# Tuning a nanobody against a Sulfolobaceae methyltransferase

The target is a type 11 methyltransferase from Sulfolobaceae, possibly a single domain of the protein. The site combines a stretch of strand with neighbouring helices and loops.

Target sequence: MEVRVTDEELKVVYDDIPKSYDRANRLMSFNQDVKWRAELVKSILTFNSSPKTVLDVASGKGELSYVFKKFKKDVEPILLDYSENMLESSLINGERVQGSFDALPFRDDVFDVVMSSFALHASDDIEKAVKEMARVSKGLVGFIAMGKPDSKVKRLYLGIYLHFIMPYISFLAGGRPRDYKFIFYIFKKLYPNSFYKSLFSKLLQVMIYKEKSLNLFYFVIGNKLQKRS

Starting nanobody (VHH): DVQLVESGGGSVQAGGSLRLSCAASGRIDSNDYIAWFRQAPGKEREFVVAIDWSGGGTSYADSVKGRFTISVDNAKDTVYLQMNSLKPEDTAVYYCAANDGFNVRPEGWDYWGLGTQVTVSS

Folding the sequences together gives this model.
């Protein structure tokens, strides 16, 4: 069948996930965020089974890299995040770089894999961020991020969920409701997924494109475009 | 569940044209993709082209770009592959596939037709 995370592989990841796990991503994904990170990593590895250099862009606490290391124990992804606090709270011992995903502090063609999860939707310029990810990659770029359904009915349903329901659930679970108001604000400002699908197809040779969770998220793997084409 | 039936295969001289059809039945929505793959004897099944069901997003393998054109007729639930300037290396069984996402690899597709033979003689 298609590249999917098996139940046994998922169990290994869940059993080892630290408590510092990002609750916002969990709520937005309806508890599927770990599974989707595992699917992203596993899908990347079908295109490069032995990467040596990996960059985790907008890594947060390294949640994606933590999952990556469950599949490739001997590879230490480099973590890049704007937030110094996130890097200090890292789930893995890899090298940490403070930086912006709009201007990555690396030369062209450094990394076998450049990946990101649940972060690109916060960028002021998603096109520039993806161009930078492609620039520093030797070929592979993979990411999952929040988008916006093309369906107006789904937008309304998700809008109600993100604006009213999710902050309430977060408050009951001990979270800060104000941390969630920006998620709805971001959602309102995003273009429909068809816009991003078209954009990514111009920036990458897209090899995988999927939408998840009522089309709330897009999941993309691509190669950087050939310079002579 | 989606069922896919290919038709339009046959034999043609190099430089000729053929038009393949993939008739889809069952549940199809605007986020679904239809693709053509092909398999020559002794080779792995390879990606040829994909289109989303709305007709907007197309992706072609480099080896067929400019020669093959994919289109969707939503009224007939059918996808067409127009193959022009055919070469002997295009000889293969052509398979139609469907999925709720795009993937260049055959493993990423849930639904398959039985295939139609295309033979291009020199």
């Amino acid at each position: 069948m298609e590249v999917r995370v098996t139940d046994e592989e998922l169990k290994v990841v869940y059993d080892d996930i630290p408590k510092s796990y990002d609750r916002a991503n969990r709520l937005m994904s309806f508890n599927q965020d770990v599974k989707w990170r595992a699917e992203l990593v596993k899908s990347i590895l079908t295109f490069n089974s032995s990467p040596k250099t990996v960059l985790d862009v907008a890594s947060g606490k390294g949640e994606l890299s933590y999952v990556f290391k469950k599949f490739k124990k001997d590879v230490e992804p480099i973590l890049l995040d704007y937030s110094e606090n996130m890097l200090e709270s890292s789930l893995i011992n890899g090298e940490r770089v403070q930086g912006s995903f709009d201007a990555l502090p690396f030369r062209d063609d450094v990394f076998d894999v450049v990946m990101s999860s649940f972060a690109l939707h916060a960028s002021d310029d998603i096109e520039k961020a993806v161009k930078e990810m492609a620039r520093v990659s030797k070929g592979l770029v993979g990411f999952i991020a929040m988008g916006k359904p093309d369906s107006k009915v789904k937008r309304l349903y998700l809008g109600i969920y993100l604006h009213f329901i999710m902050p309430y659930i977060s408050f009951l679970a001990g979270g800060r409701p104000r941390d969630y108001k920006f998620i709805f604000y971001i959602f309102k400002k995003l273009y429909p997924n068809s816009f991003y699908k078209s954009l990514f197809s111009k920036l990458l040779q897209v090899m995988i494109y999927k939408e998840k969770s009522l089309n709330l998220f897009y999941f993309v793997i691509g190669n950087k475009l050939q310079k002579r084409s | 569940d989606v069922q896919l039936v290919e038709s339009g295969g046959g034999s043609v001289q190099a430089g000729g044209s053929l038009r393949l059809s993939c008739a889809a039945s069952g549940r199809i929505d605007s986020n679904d993709y239809i693709a053509w793959f092909r398999q020559a004897p002794g080779k792995e099944r390879e990606f040829v082209v994909a289109i989303d069901w709305s007709g907007g997003g197309t992706s072609y393998a480099d080896s067929v770009k400019g020669r093959f054109t994919i289109s969707v007729d939503n009224a007939k639930d059918t996808v067409y592959l127009q193959m022009n300037s055919l070469k002997p290396e295009d000889t293969a069984v052509y398979y139609c596939a469907a999925n709720d996402g795009f993937n260049v690899r055959p493993e990423g597709w849930d639904y398959w037709g039985l295939g139609t033979q295309v033979t291009v003689s020199s």

Numbering is sequential along each chain, with no antibody scheme applied. All structures and binding outcomes here are computed, and none is measured. Each variant is built on and compared with the current lead, initially the starting nanobody.

## 1. G101N

Gly101 in the binder's CDR3 only grazes target Tyr209 and Lys210. With asparagine here, predicted binding is reduced. Asn101 rests against target Lys210, but binder Asn31 loses its hydrogen bond to target Asn215, which may outweigh the gain.

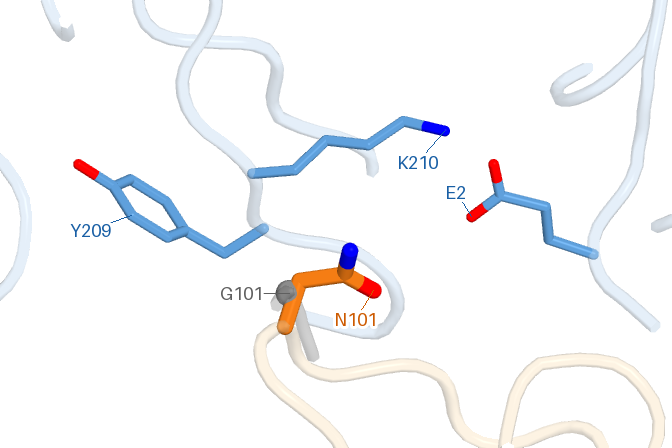
G101N beside target Tyr209 and Lys210, with the old side chain gray, the new one orange and target residues blue. Only one of the repeated predictions is pictured each time, with dashes for its possible hydrogen bonds; the discussion ignores those that don't recur across predictions.

## 2. G101N/E107G

The same swap is paired with one at CDR3 Glu107, whose backbone hydrogen-bonds to that of target Glu2. This variant ranks far lower and cannot be placed reliably on the target. Since G101N alone costs less, the added glycine probably contributes, perhaps by loosening the loop.

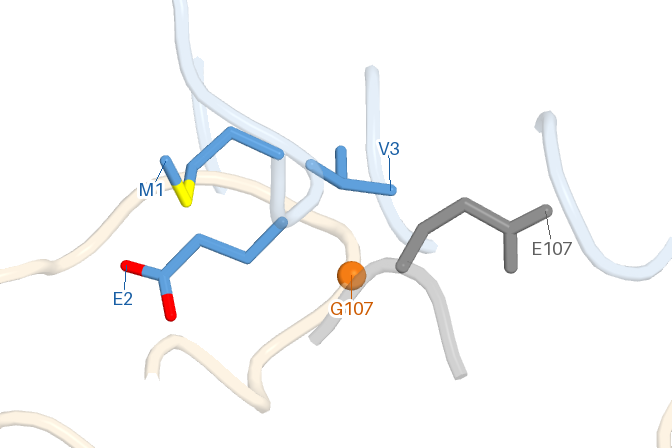
E107G laid onto the earlier design's pose, near target Met1, Glu2 and Val3.

## 3. G57F/G108A

Gly57 in CDR2 has no lasting target contact, and Gly108 in CDR3 just brushes target Glu2. Predicted binding is improved, making this the current lead.

Phe57 lies against target Lys197 and Ser201, and Ala108 against target Glu2. Framework Lys65 and the backbone of binder Tyr60 gain hydrogen bonds to target Gln205, while those from binder Asn31 to target Asn215 and binder Arg105 to target Thr46 disappear. The ring plausibly covers bare helix surface, but the two swaps cannot be credited separately.

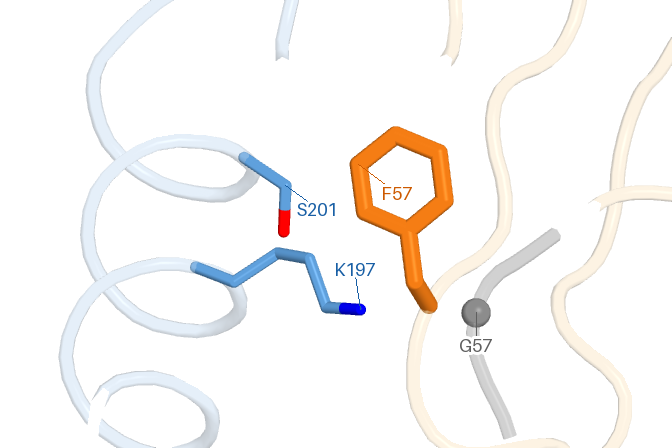
G57F with target Lys197 and Ser201.

## 4. F102I

Phe102 in CDR3 lies along the target strand from Val206 to Tyr209, with a backbone-to-backbone hydrogen bond to Tyr209. Isoleucine leaves predicted binding essentially unchanged and is not kept.

Ile102 retains that bond but packs only against Tyr209, while binder Asp100 gains a salt bridge to target Lys210. A smaller hydrophobic residue seems adequate here, possibly helped by that bridge.

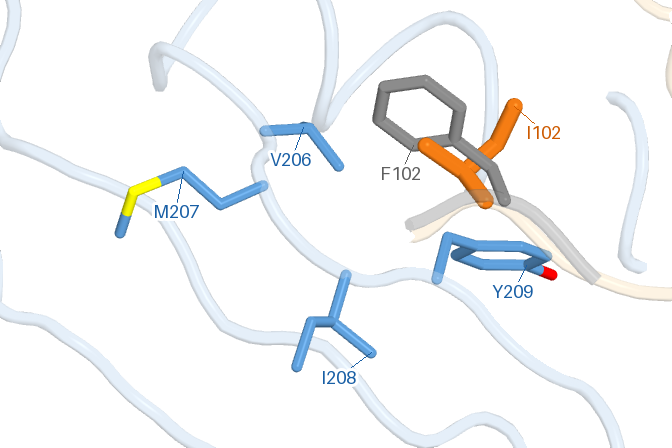
F102I along target Val206, Met207, Ile208 and Tyr209.

## 5. G101N

In the current lead, Gly101 still makes only glancing contact with target Tyr209 and Lys210. This time the variant ranks higher, and the swap is carried forward.

Asn101 again meets target Lys210. Hydrogen bonds form from the binder's Gly56 backbone to target Ser198 and from binder Arg105 to the target's Thr46 backbone, and binder Asp62 replaces Lys65 as a partner of target Gln205. The local contact matches variant 1, so the reversal probably reflects how the surrounding interface settles with G57F/G108A present.

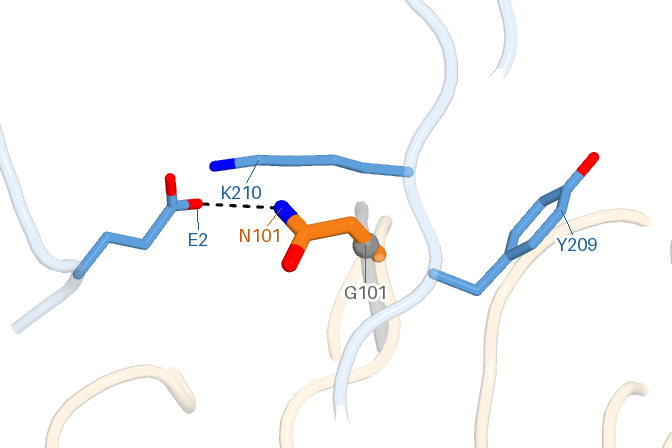
G101N with target Glu2, Tyr209 and Lys210.

## 6. Y33F

Tyr33 in CDR1 both hydrogen-bonds to target Lys197 and packs against it. Without the hydroxyl, the nanobody is predicted to bind more tightly and becomes the current lead.

Phe33 stays against Lys197 and also contacts target Tyr209, while the backbone of binder Asn31 picks up a hydrogen bond to the lysine. The ring appears to be the useful part, with a neighbour able to satisfy the lysine's charged tip.

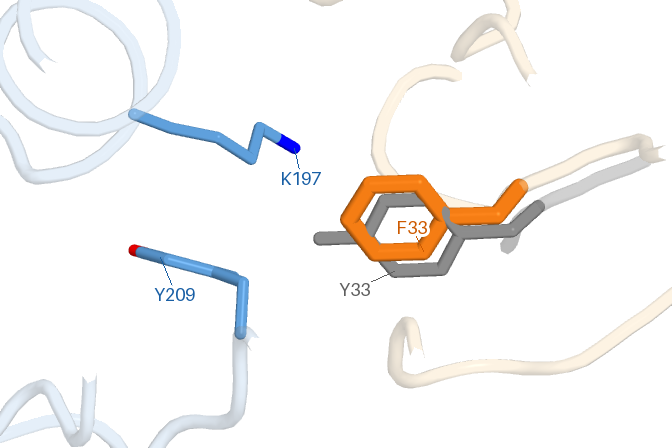
Y33F with target Lys197 and Tyr209.

## 7. V104D

Val104 in CDR3 sits against target Phe47 and Met207 and pairs with the Met207 backbone. Aspartate is predicted to impair binding severely.

The Met207 contacts survive, but the Phe47 packing goes, as do hydrogen bonds from binder Asn31 to target Asp150 and Lys197. The likely problem is the cost of stripping water from a carboxylate at a hydrophobic patch.

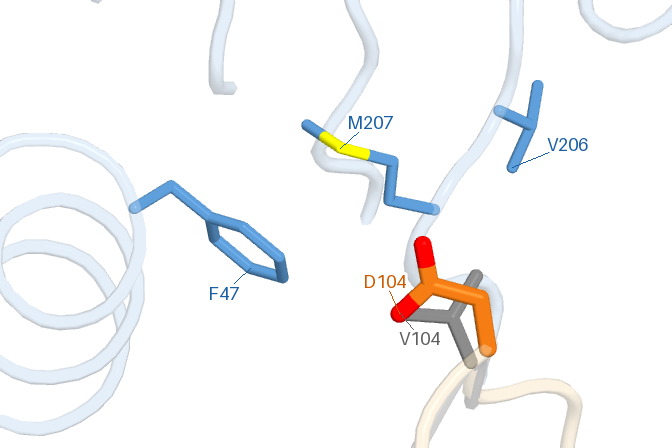
V104D with target Phe47, Val206 and Met207.

## 8. F57L/F102D

Binder Phe57 covers target Lys197, Ser201 and Val206, while binder Phe102 covers target Val206 to Ile208. Predicted binding is sharply reduced, and no dependable pose emerges. A charge against the hydrophobic strand is a reasonable suspect, though losing the ring at 57 could also matter.

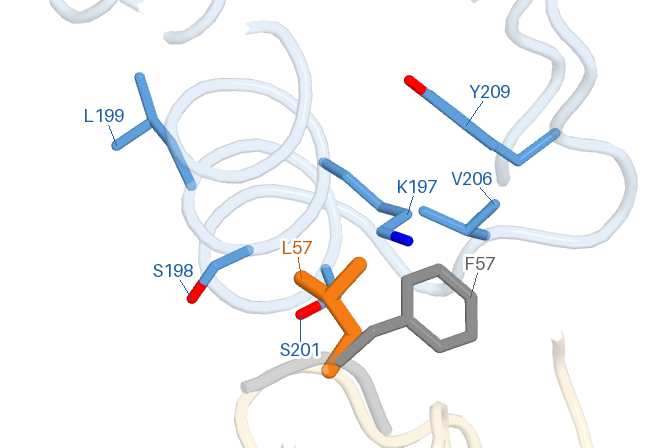
F57L laid onto the earlier design's pose, near target Lys197, Ser201 and Val206.

## 9. R105S

Arg105 in CDR3 hydrogen-bonds to target Thr46 and leans on target Phe47. The variant ranks about level, so the current lead stands. Ser105 makes no persistent contact, suggesting that the arginine's interactions add little net benefit, perhaps because ordering a long side chain has its own cost.

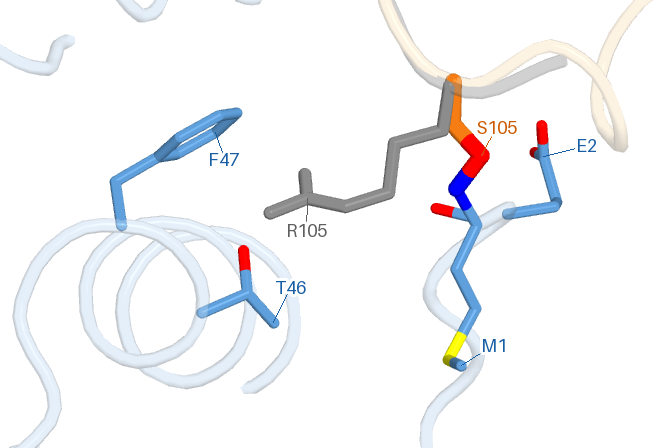
R105S with target Met1, Glu2, Thr46 and Phe47.

## 10. F33T/G56N

Binder Phe33 contacts target Lys197 and Tyr209, and the Gly56 backbone in CDR2 bonds to target Ser198. This pair is predicted to bind more weakly.

Asn56 preserves the backbone bond, but Thr33 scarcely reaches Lys197, and binder Asn31 loses a hydrogen bond to that lysine. This points toward the missing ring, although neither swap is tested alone.

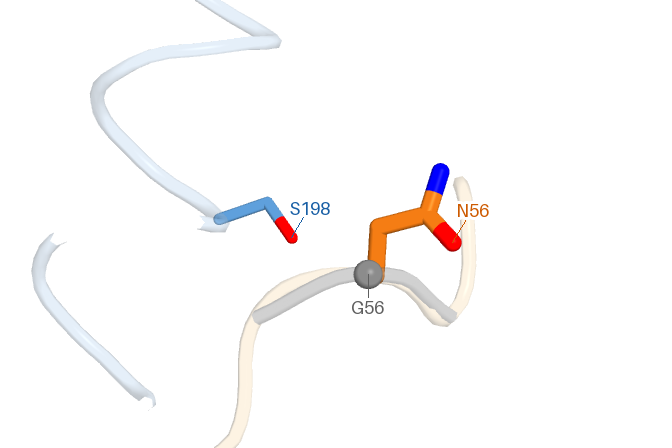
G56N with target Ser198.

## 11. S59Y/F102I

Ser59 in CDR2 hydrogen-bonds to the backbone of target Val206, on the strand that binder Phe102 covers. The variant ranks far lower, with no trustworthy placement. F102I was tolerated in an earlier lead, so tyrosine may be too bulky at 59, or the combination may be at fault.

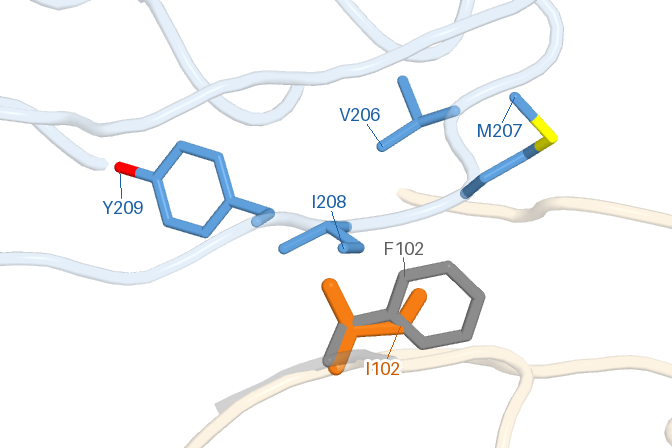
F102I laid onto the earlier design's pose, along target Val206 to Tyr209.

## 12. T58I

Thr58 in CDR2 only skims target Ser201. Predicted binding is about the same, and threonine stays. Ile58 makes equally little contact, so its extra hydrophobic surface probably has nothing to cover.

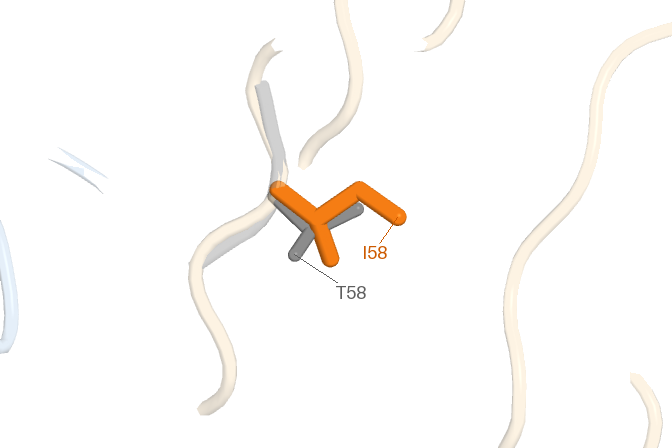
T58I, with no target residue close enough to be drawn.

## 13. F57K

Binder Phe57 rests on target Lys197, Ser201 and Val206. Lysine greatly reduces predicted binding and leaves the pose uncertain. This single swap shows that the position is sensitive, probably because lysine both removes the ring and brings a positive charge near target Lys197.

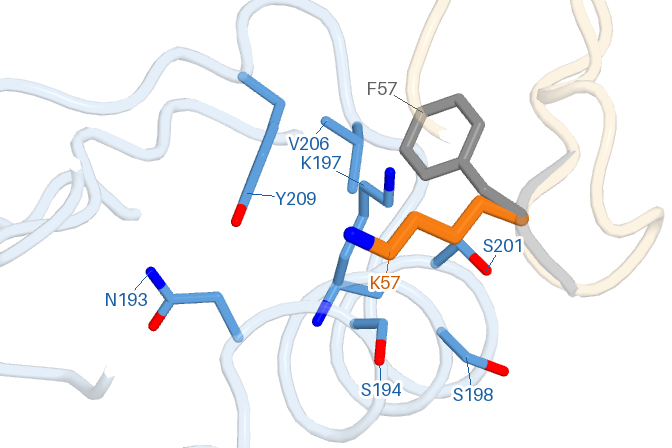
F57K laid onto the earlier design's pose, near target Lys197, Ser198, Ser201 and Val206.

## 14. S59V

This swap removes the binder's Ser59 hydroxyl, which bonds to the target's Val206 backbone. The ranking hardly moves, and the current lead is retained.

Val59 lightly touches target Ser201, Gln205 and Val206. Binder Lys65 replaces Asp62 in bonding to Gln205, and binder Glu107 bonds to the backbone of target Met1. The serine's bond seems dispensable, or is offset by these shifts.

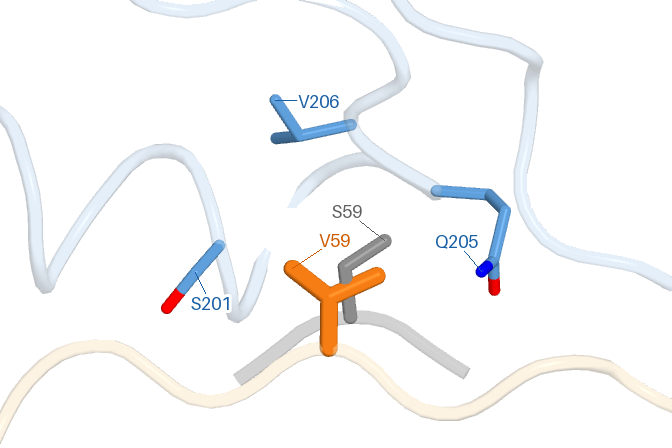
S59V with target Ser201, Gln205 and Val206.

## 15. S59N/F102S

Binder Ser59 and Phe102 both engage the target strand, the first at Val206 and the second from Val206 to Tyr209. Together the swaps are predicted to impair binding heavily, and no convincing pose is found. Lost hydrophobic packing at 102 would fit variant 8, but Asn59 may share the blame.

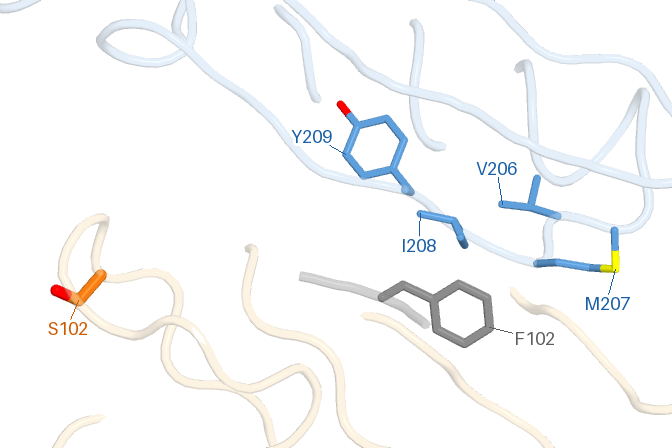
F102S laid onto the earlier design's pose, along target Val206 to Tyr209.

## 16. N103D

Asn103 in CDR3 lies against target Ile208. Predicted binding is effectively unchanged, and the swap is not adopted. Asp103 keeps the contact, although binder Arg105 leaves target Phe47. Charge may be tolerated better here than at 104 because this side chain stays more exposed to water.

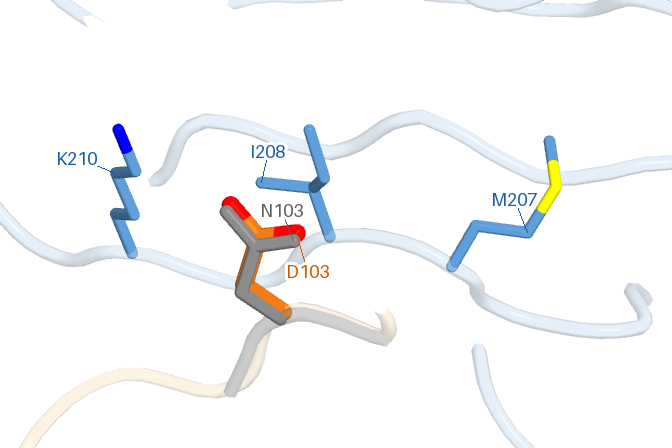
N103D with target Met207, Ile208 and Lys210.

## What this target wants from a binder

The best design is variant 6, carrying Y33F/G57F/G101N/G108A. It ranks far higher than the start, and its interface is predicted with confidence.

Final sequence: DVQLVESGGGSVQAGGSLRLSCAASGRIDSNDFIAWFRQAPGKEREFVVAIDWSGGFTSYADSVKGRFTISVDNAKDTVYLQMNSLKPEDTAVYYCAANDNFNVRPEAWDYWGLGTQVTVSS

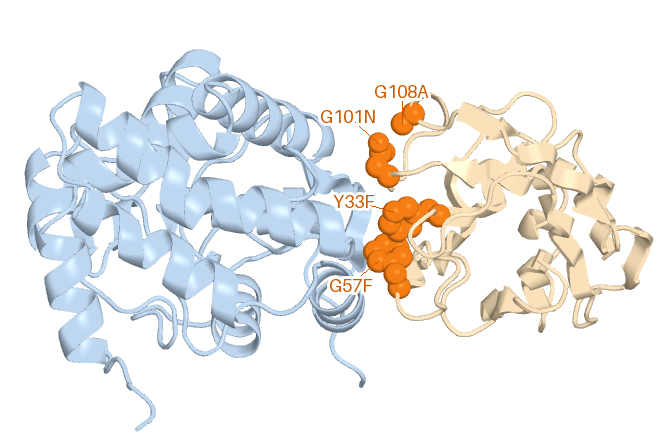
The final complex, with the target pale blue, the binder pale orange and side chains that differ from the start as orange spheres.

The predictions favor a CDR3 that pairs its backbone with target Met207 and Tyr209 and supplies hydrophobic side chains: valine at 104 against target Phe47 and Met207, and phenylalanine at 102, where isoleucine sufficed in one background. They also favor phenylalanines at binder positions 33 and 57 around target Lys197, whose charge is met by a salt bridge from binder Asp52 and hydrogen bonds from binder Asn31. Asparagine at 101 is favored only once G57F/G108A is present.

Binder positions 58, 59, 103 and 105 each tolerate the single swap tried. The clearest things to avoid are aspartate at 104 and lysine at 57. Paired swaps also argue, less directly, against polar residues at 102, threonine at 33, tyrosine at 59 and glycine at 107.